Substitutions in a minibinder against a (2Fe-2S)-binding protein

The target was the (2Fe-2S)-binding protein from Planctomycetota bacterium.

Target sequence: MPMIHVVDKDVSVNAPPGDAILFALWDNHVTITSICGGNCSCGACNIEVLEGMENLPPISDDEAKVLSRIKRQGPNIRLACQSIPTGDVTIRIVPED

Starting binder sequence: SNYVIFLAEIDGRRYRIRVPRKAKNIQRSLRYFISSDSPEIQRMLRLSVEYWRENGLIEVEPQ

Co-folded model of the target and the binder:
């Protein structure tokens, strides 16, 4: 079962197979903002992936457009709602402000 | 029926939120939002319901 290490909150949670990071965090009471409900449109659930990017699906055109629109582009920036881990990942949740 | 009903209180008013059965992410988000009274989560509930309604993804009616 993949482990999600959240360095800025000093917590690690399990992600059931097929679960996006967003929902695994919420199920484990780790708050991360999303206002589109995981529809790949609001970009509020953006995260920095410090380790384990190879364990996430390739970034889609839709995800990349959202990250560009919110000006959060970079090789290790993903949306937690689109990030479905198949192995361990280490992330940082960026504060909303 | 092809939808699921959620009952939620937003800004002191109660609503019935009709969510398509296929919209699993919205359903999962609502379960998380209504499970807590925290101001941060309540803000997400309010903004998400507004977003989904404006985009035709859910239907909302006062209870």
């Amino acid at each position: 079962m993949p482990m999600i290490h959240v360095v800025d909150k000093d917590v690690s949670v399990n992600a059931p197979p097929g679960d996006a990071i967003l929902f695994a965090l919420w199920d484990n009471h780790v708050t991360i903002t999303s206002i589109c409900g995981g529809n790949c449109s609001c970009g509020a659930c953006n995260i920095e992936v410090l380790e384990g990017m190879e364990n996430l699906p390739p970034i889609s055109d839709d995800e990349a457009k959202v990250l560009s629109r919110i000006k959060r582009q970079g090789p290790n920036i993903r949306l937690a709602c689109q990030s479905i881990p198949t192995g361990d990942v280490t992330i940082r949740i960026v504060p909303e402000d | 029926s092809n939808y699921v009903i959620f009952l939620a209180e937003i800004d002191g008013r109660r609503y019935r939120i009709r969510v398509p059965r296929k919209a699993k992410n919205i359903q999962r988000s609502l379960r998380y939002f209504i499970s807590s009274d925290s101001p941060e989560i309540q803000r997400m509930l309010r903004l998400s319901v507004e977003y989904w309604r404006e985009n035709g993804l859910i239907e909302v009616e006062p209870q």

All structures and outcomes below were predicted by computer, and none was confirmed by experiment.

1. The first mutant carried p.Phe33Leu in helix 1 of the binder, where Phe33 had rested against target Trp26. This variant was predicted to bind about as well as the starting design, which remained the parent. Leu33 made no stable contact with the target, so the aromatic ring had probably contributed little.

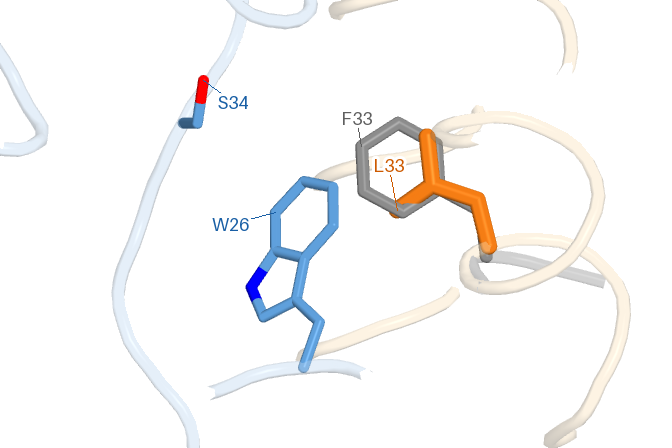
The p.Phe33Leu site near target Trp26 and Ser34, with the old side chain in gray, the new one in orange and target residues in blue. Dashes in these pictures mark polar contacts in a single prediction; a bond that most other predictions lack is treated as absent in the text.

2. The substitution p.Leu57Phe changed a binder loop residue that only grazed target Asn39. It seemed to leave predicted affinity intact and was not kept. Phe57 likewise just brushed Asn39, suggesting that the larger side chain found little extra surface in this parent. Elsewhere, binder Tyr32 gained a hydrogen bond to target Thr31, without evident benefit.

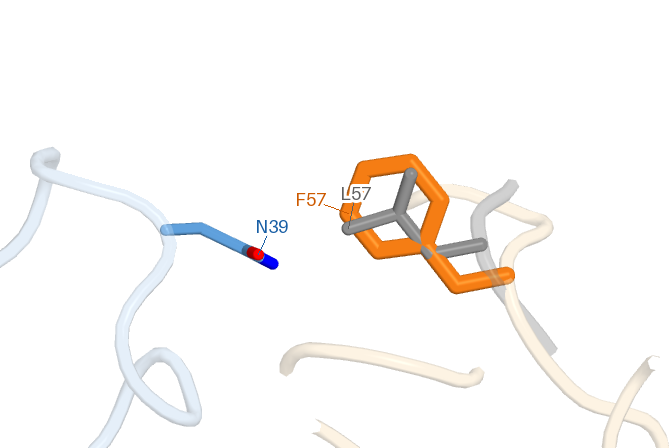
The p.Leu57Phe site beside target Asn39.

3. In helix 1, p.Asn25Tyr replaced a residue that lay against target Phe23 and hydrogen-bonded to the backbone of target Gly38. The outcome was no real change in predicted binding, and the parent stayed. Tyr25 touched both residues and bonded instead to the backbone of target Cys81, while binder Glu40 lost contact with target Thr31. The gains and losses may have cancelled.

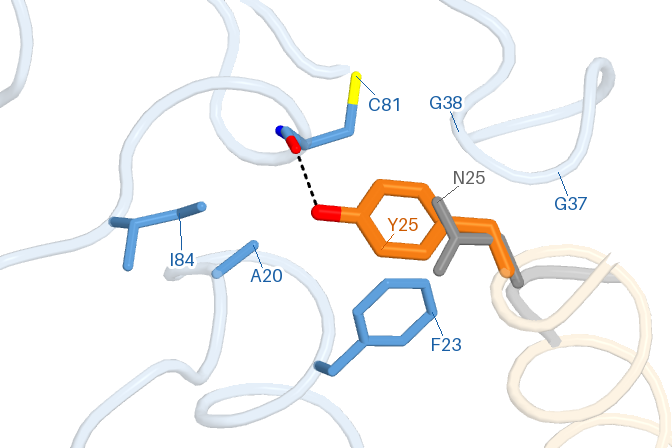
The p.Asn25Tyr site with target Ala20, Phe23, Gly37, Gly38, Cys81 and Ile84.

4. The mutant p.Leu7Asp + p.Gln27Val + p.Phe33Leu + p.Ser35Thr combined a change in strand 1 with three in helix 1. Of the old residues, only Phe33 consistently touched the target, at Trp26. Put simply, this binder was expected to stick just as before, and it was set aside. None of the new side chains held a contact, which fitted the result, although binder Tyr51 now reached target Ile35.

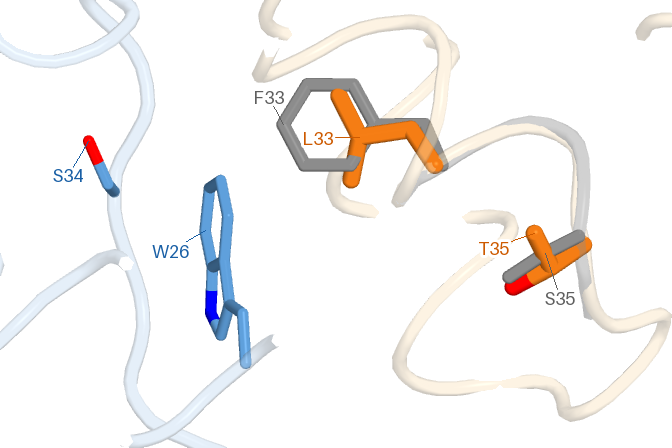
The p.Phe33Leu and p.Ser35Thr sites with target Trp26 and Ser34.

5. In helix 2, p.Trp52Met replaced a bulky ring that sat against target Cys36 and Gly37 and hydrogen-bonded to the Cys36 backbone. The prediction flagged this mutant as binding far more tightly, and it became the parent. Met52 touched only Cys36, and binder Leu47 lost target Ile35. However, binder Ile26 now met target Gly37, forming a hydrogen bond between their backbones, and binder Asn25 settled against target Gly38. The slimmer, flexible methionine probably let this target loop approach helix 1, so a side chain that gave up contacts may have allowed better ones nearby.

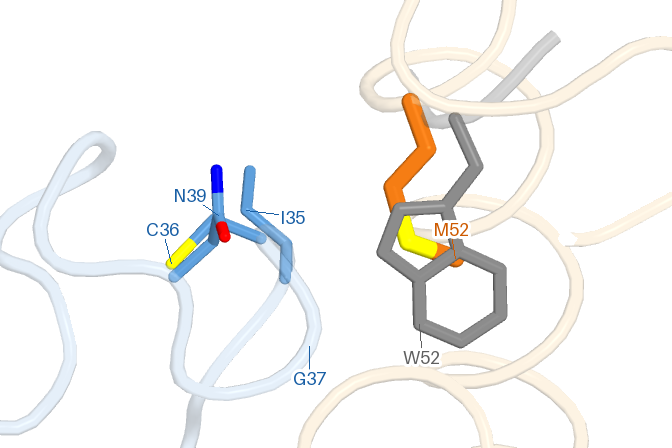
The p.Trp52Met site with target Ile35, Cys36, Gly37 and Asn39.

6. Also in helix 2, p.Gln42Arg altered a residue with no lasting target contact. According to the structural model, binding was essentially unaffected, and the parent was retained. Arg42 did not engage the target either, so its added charge presumably had no partner there.

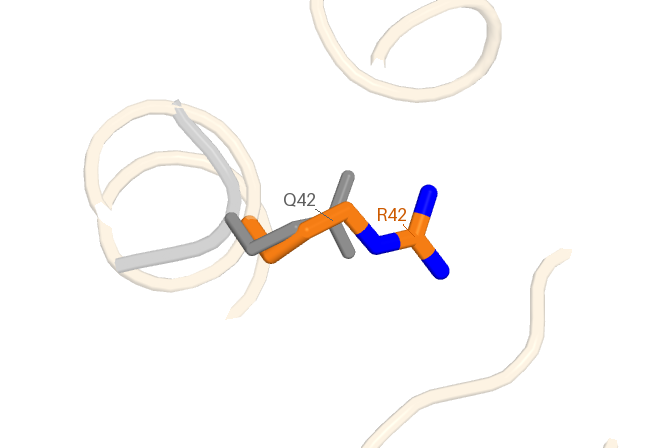
The p.Gln42Arg site, with no target residue near enough to be drawn.

7. The substitution p.Leu57Phe was tried again in the Met52 parent, where Leu57 now rested against target Asn39. The variant was predicted to bind better and became the parent. Phe57 kept that contact and extended to target Ser41. The same substitution had been neutral alongside Trp52, which suggested that Met52 had brought the target loop within useful reach of the ring.

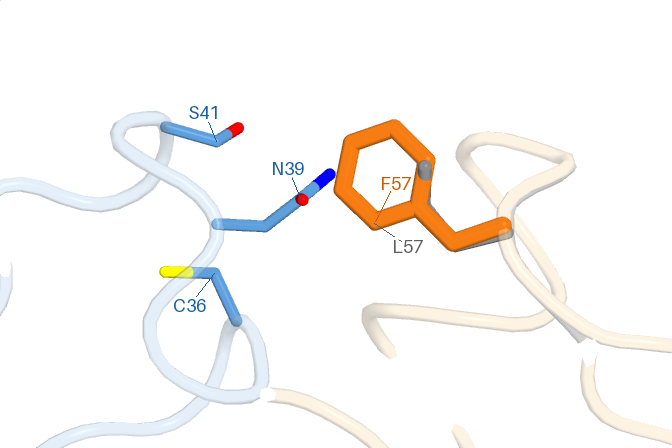
The p.Leu57Phe site with target Cys36, Asn39 and Ser41.

8. With p.Asn25Val, the binder exchanged an asparagine that touched target Phe23 and Gly38 and bonded to the Gly38 backbone. This seemed to diminish predicted affinity greatly, and it was not kept. Val25 still touched both residues, but its side chain could not hydrogen-bond. Binder Ile26 also lost its packing and backbone bond with target Gly37, although binder Glu40 gained contact with target Thr31. Asn25 had probably helped hold the target loop against its neighbour.

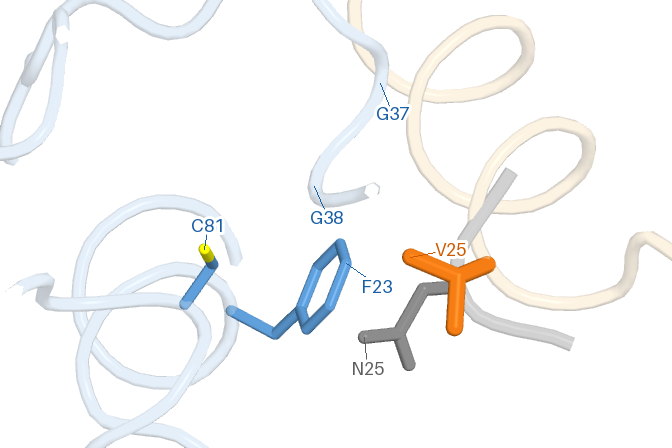
The p.Asn25Val site with target Phe23, Gly37, Gly38 and Cys81.

9. The substitution p.Asn25Arg put a long, charged side chain in place of the same asparagine, next to target Phe23 and Gly38. The outcome was a loss of predicted binding, so the parent stayed. Arg25 touched Phe23 and bonded to the backbones of target Gly38 and Cys81, but the binder shifted, and its Ile26 and Ser29 lost their hydrogen bonds to target Gly37. Retaining polar contacts may explain why arginine cost less than valine, while its length probably disturbed the fit.

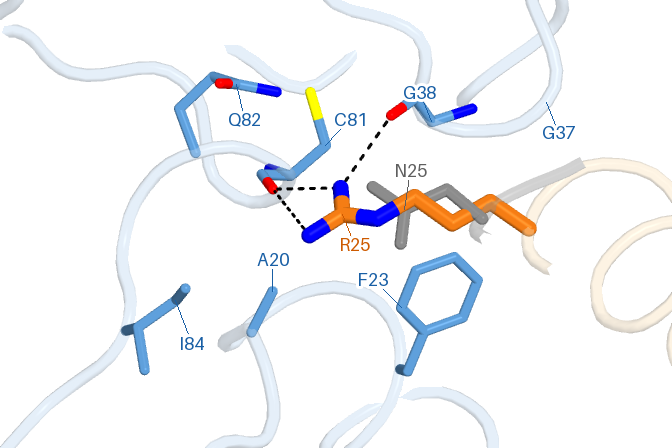
The p.Asn25Arg site with nearby target residues, including Phe23, Gly37, Gly38 and Cys81.

10. In helix 2, p.Met52Pro replaced the methionine lying against target Cys36. Put simply, the mutant was expected to stick far less tightly, and Met52 was retained. No reliable bound arrangement emerged, so new contacts could not be read. Proline lacks the backbone hydrogen needed for regular helical bonding and probably distorted helix 2.

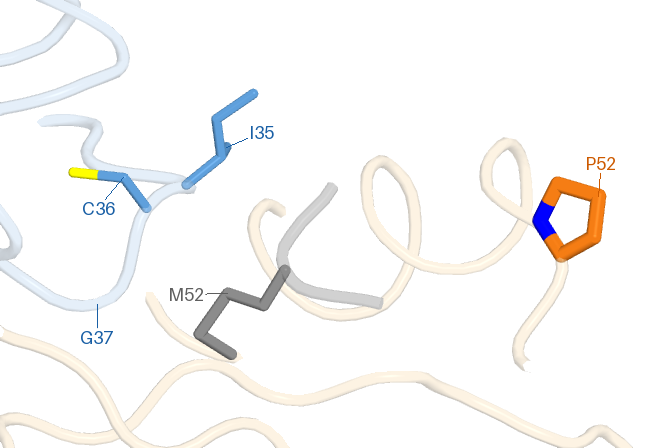
The p.Met52Pro mutant laid onto the parent's pose, with target Ile35, Cys36 and Gly37.

11. The mutant p.Leu7Asp + p.Phe33Leu + p.Glu50Arg + p.Ile58Val changed strand 1, helix 1, helix 2 and a loop, respectively. Only Phe33 had a regular partner, target Trp26. The prediction flagged the combination as tighter than the parent, and all four substitutions were carried forward. Leu33 touched Trp26, while the other three made no stable target contact. Elsewhere, binder Asn25 gained a bond to the backbone of target Cys81, binder Ile26 reached target Asn39, and binder Met44 reached target Ser34. A subtle reseating may have helped, but no single substitution could be credited.

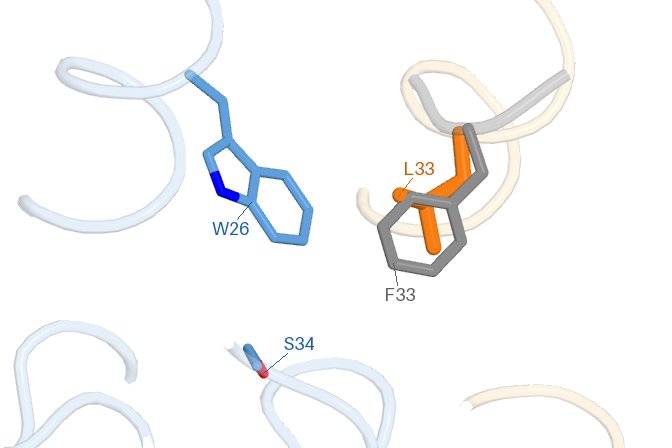
The p.Phe33Leu site with target Trp26 and Ser34.

12. Next came p.Ile26Val + p.Tyr32Leu + p.Met44Lys + p.Phe57Arg. In the parent, Ile26 met target Gly37 and Asn39, Tyr32 met target Trp26, Met44 met target Trp26, Thr33 and Ser34, and Phe57 met target Asn39 and Ser41. According to the structural model, binding decreased sharply, and the mutant was dropped. It could not be placed on the target with confidence. Shrinking two packing residues and charging two others plausibly removed too much nonpolar contact, though their effects could not be separated.

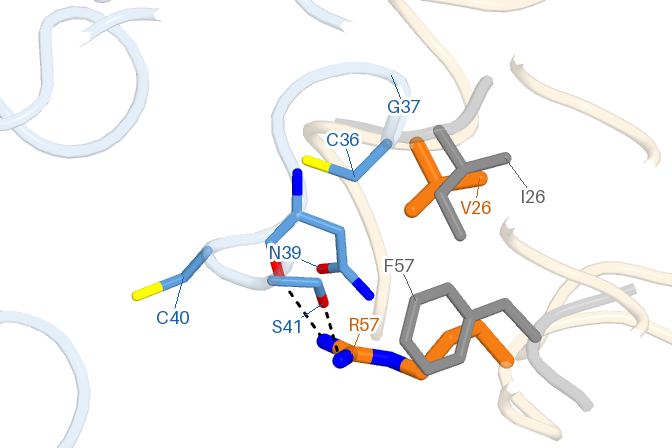
The p.Phe57Arg and p.Ile26Val sites with target Cys36, Gly37, Asn39, Cys40 and Ser41.

13. The substitution p.Phe57Trp enlarged the loop residue that covered target Asn39 and Ser41. The variant was predicted to bind worse, and Phe57 stayed. Trp57 kept both contacts and added target Cys36. However, binder Asn25 lost its bond to target Cys81, binder Ile26 its packing against target Gly37, and binder Leu33 its contact with target Trp26. The larger ring probably eased helix 1 out of its best position.

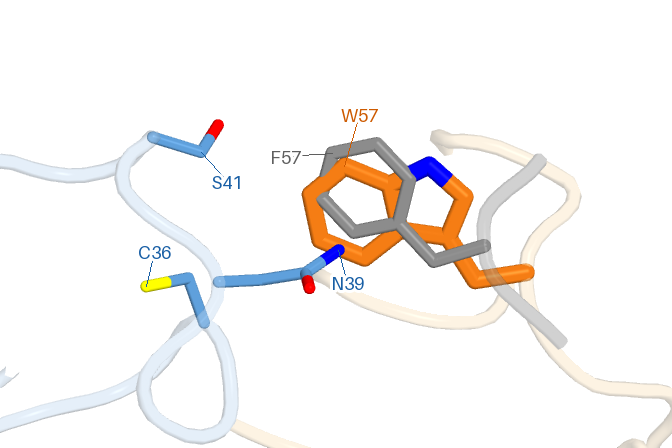
The p.Phe57Trp site with target Cys36, Asn39 and Ser41.

14. The mutant p.Asn25Lys + p.Ser29Asn + p.Tyr51Glu + p.Phe57Trp altered both helices and the loop. Binder Asn25 had bonded to target Gly38 and Cys81, Ser29 to target Gly37, and Tyr51 to target Ser41, which Phe57 also touched. The combination seemed to diminish predicted affinity severely and was not kept. No trustworthy complex was obtained. Disruption of the hydrogen bonds was a likely contributor, since p.Phe57Trp alone had cost less.

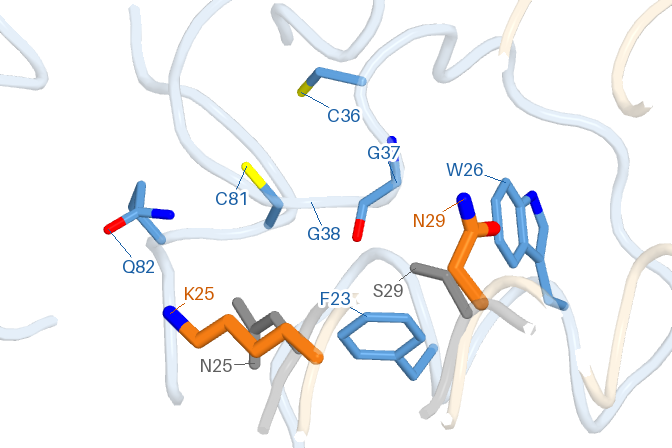
The p.Asn25Lys and p.Ser29Asn sites with target residues including Phe23, Trp26, Gly37, Gly38 and Cys81.

15. In helix 2, p.Tyr51Phe removed the hydroxyl from a residue that lay against target Ile35, Cys36, Ser41 and Cys42 and hydrogen-bonded to Ser41. The outcome was a loss of predicted binding, and Tyr51 was retained. Phe51 preserved the packing but not the bond, and binder Asn25 also lost its bond to target Cys81. The hydroxyl therefore appeared to add something that the ring alone could not supply.

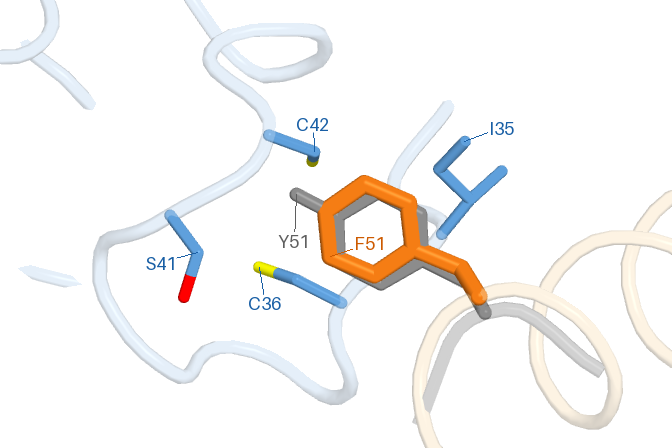
The p.Tyr51Phe site with target Ile35, Cys36, Ser41 and Cys42.

16. The mutant p.Ile26Thr + p.Met44Thr + p.Tyr51Val + p.Phe57Ser introduced smaller side chains throughout. The old residues had lined the target loop between Thr33 and Cys42, with Met44 also touching target Trp26. Put simply, this binder was expected to stick much less tightly, and the parent stayed. Its position on the target was too uncertain to assign contacts. The shorter side chains probably could not cover the loop, although no one of them could be singled out.

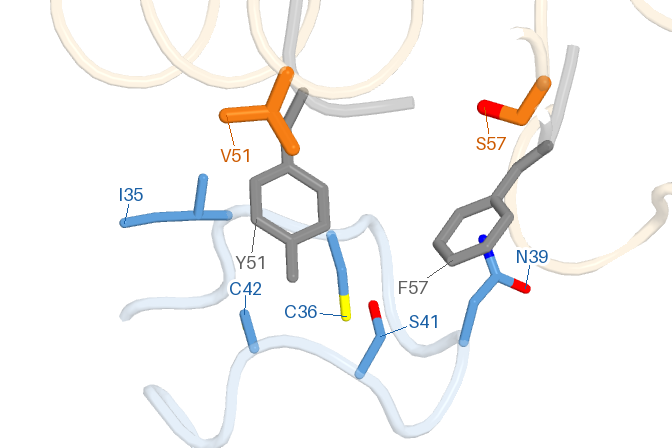
The p.Tyr51Val and p.Phe57Ser sites with target Ile35, Cys36, Asn39, Ser41 and Cys42.

17. The substitution p.Asn25Ile replaced the asparagine that now touched target Phe23 and Gly38 and bonded to the backbones of target Gly38 and Cys81. The prediction flagged it as far looser than the parent, and it was dropped. Ile25 kept the packing but neither bond, and binder Ile26 lost its hold on target Gly37. As with valine, a branched, nonpolar residue apparently could not support the neighbouring backbone bond. The tolerated tyrosine had offered a hydrogen bond of its own, in a parent with no such Ile26 bond to lose.

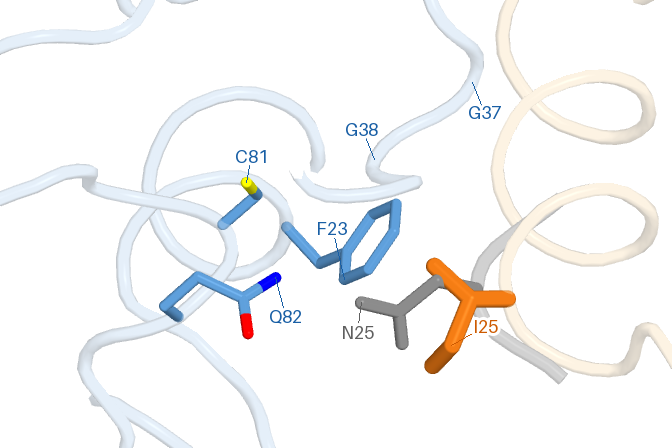
The p.Asn25Ile site with target Phe23, Gly37, Gly38, Cys81 and Gln82.

18. The mutant p.Ser29Ala + p.Ser48Ala + p.Tyr51Arg + p.Phe57Met replaced two serines and two aromatic residues. Binder Ser29 and Ser48 had bonded to the backbones of target Gly37 and Ser34, respectively, while both rings lay against target Ser41 and nearby loop residues. According to the structural model, binding decreased greatly, and the parent was retained. No dependable binding geometry emerged. The combined loss of hydroxyl groups and aromatic surface was a plausible cause.

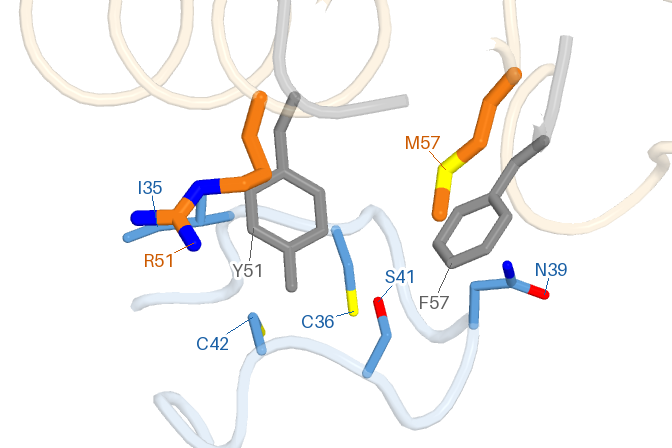
The p.Tyr51Arg and p.Phe57Met sites with target Ile35, Cys36, Asn39, Ser41 and Cys42.

The best design was mutant 11, which differed from the start by p.Leu7Asp + p.Phe33Leu + p.Glu50Arg + p.Trp52Met + p.Leu57Phe + p.Ile58Val. It was predicted to bind far better than the starting design, with a confidently modelled interface.

Final binder sequence: SNYVIFDAEIDGRRYRIRVPRKAKNIQRSLRYLISSDSPEIQRMLRLSVRYMRENGFVEVEPQ

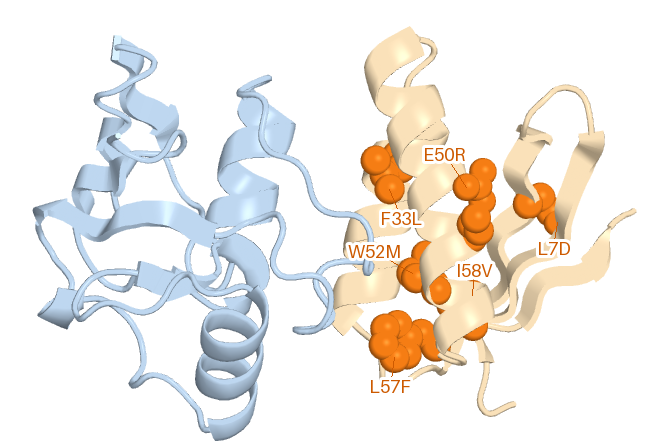
The whole final complex, with the target in pale blue, the binder in pale orange and side chains that differ from the start as orange spheres.

Overall, the predictions favored a binder that fitted closely around the target loop from Thr33 to Cys42 and hydrogen-bonded to its backbone, which the glycines left accessible. In helix 1, this meant a compact, polar asparagine at position 25 for target Gly38 and Cys81, with Ile26 and Ser29 holding target Gly37. Further along the binder, they favored tyrosine at 51 for both its ring and its hydroxyl, flexible methionine over tryptophan at 52 and, once Met52 was present, phenylalanine over leucine or tryptophan at 57.

Other contacts completed the modelled interface. Binder Tyr32, Leu33 and Met44 gathered around target Trp26, binder Ser48 bonded to target Ser34, and binder Arg28 formed salt bridges with target Asp19 and Asp27. Of these binder positions, only 33 was varied alone, and it accepted leucine or phenylalanine.

The predictions disfavored branched nonpolar residues or arginine at binder position 25, proline at 52, loss of the hydroxyl at 51, and replacing several core contact residues at once. Extra contacts from a larger side chain did not pay when they came at the expense of the fit between helix 1 and target Gly37.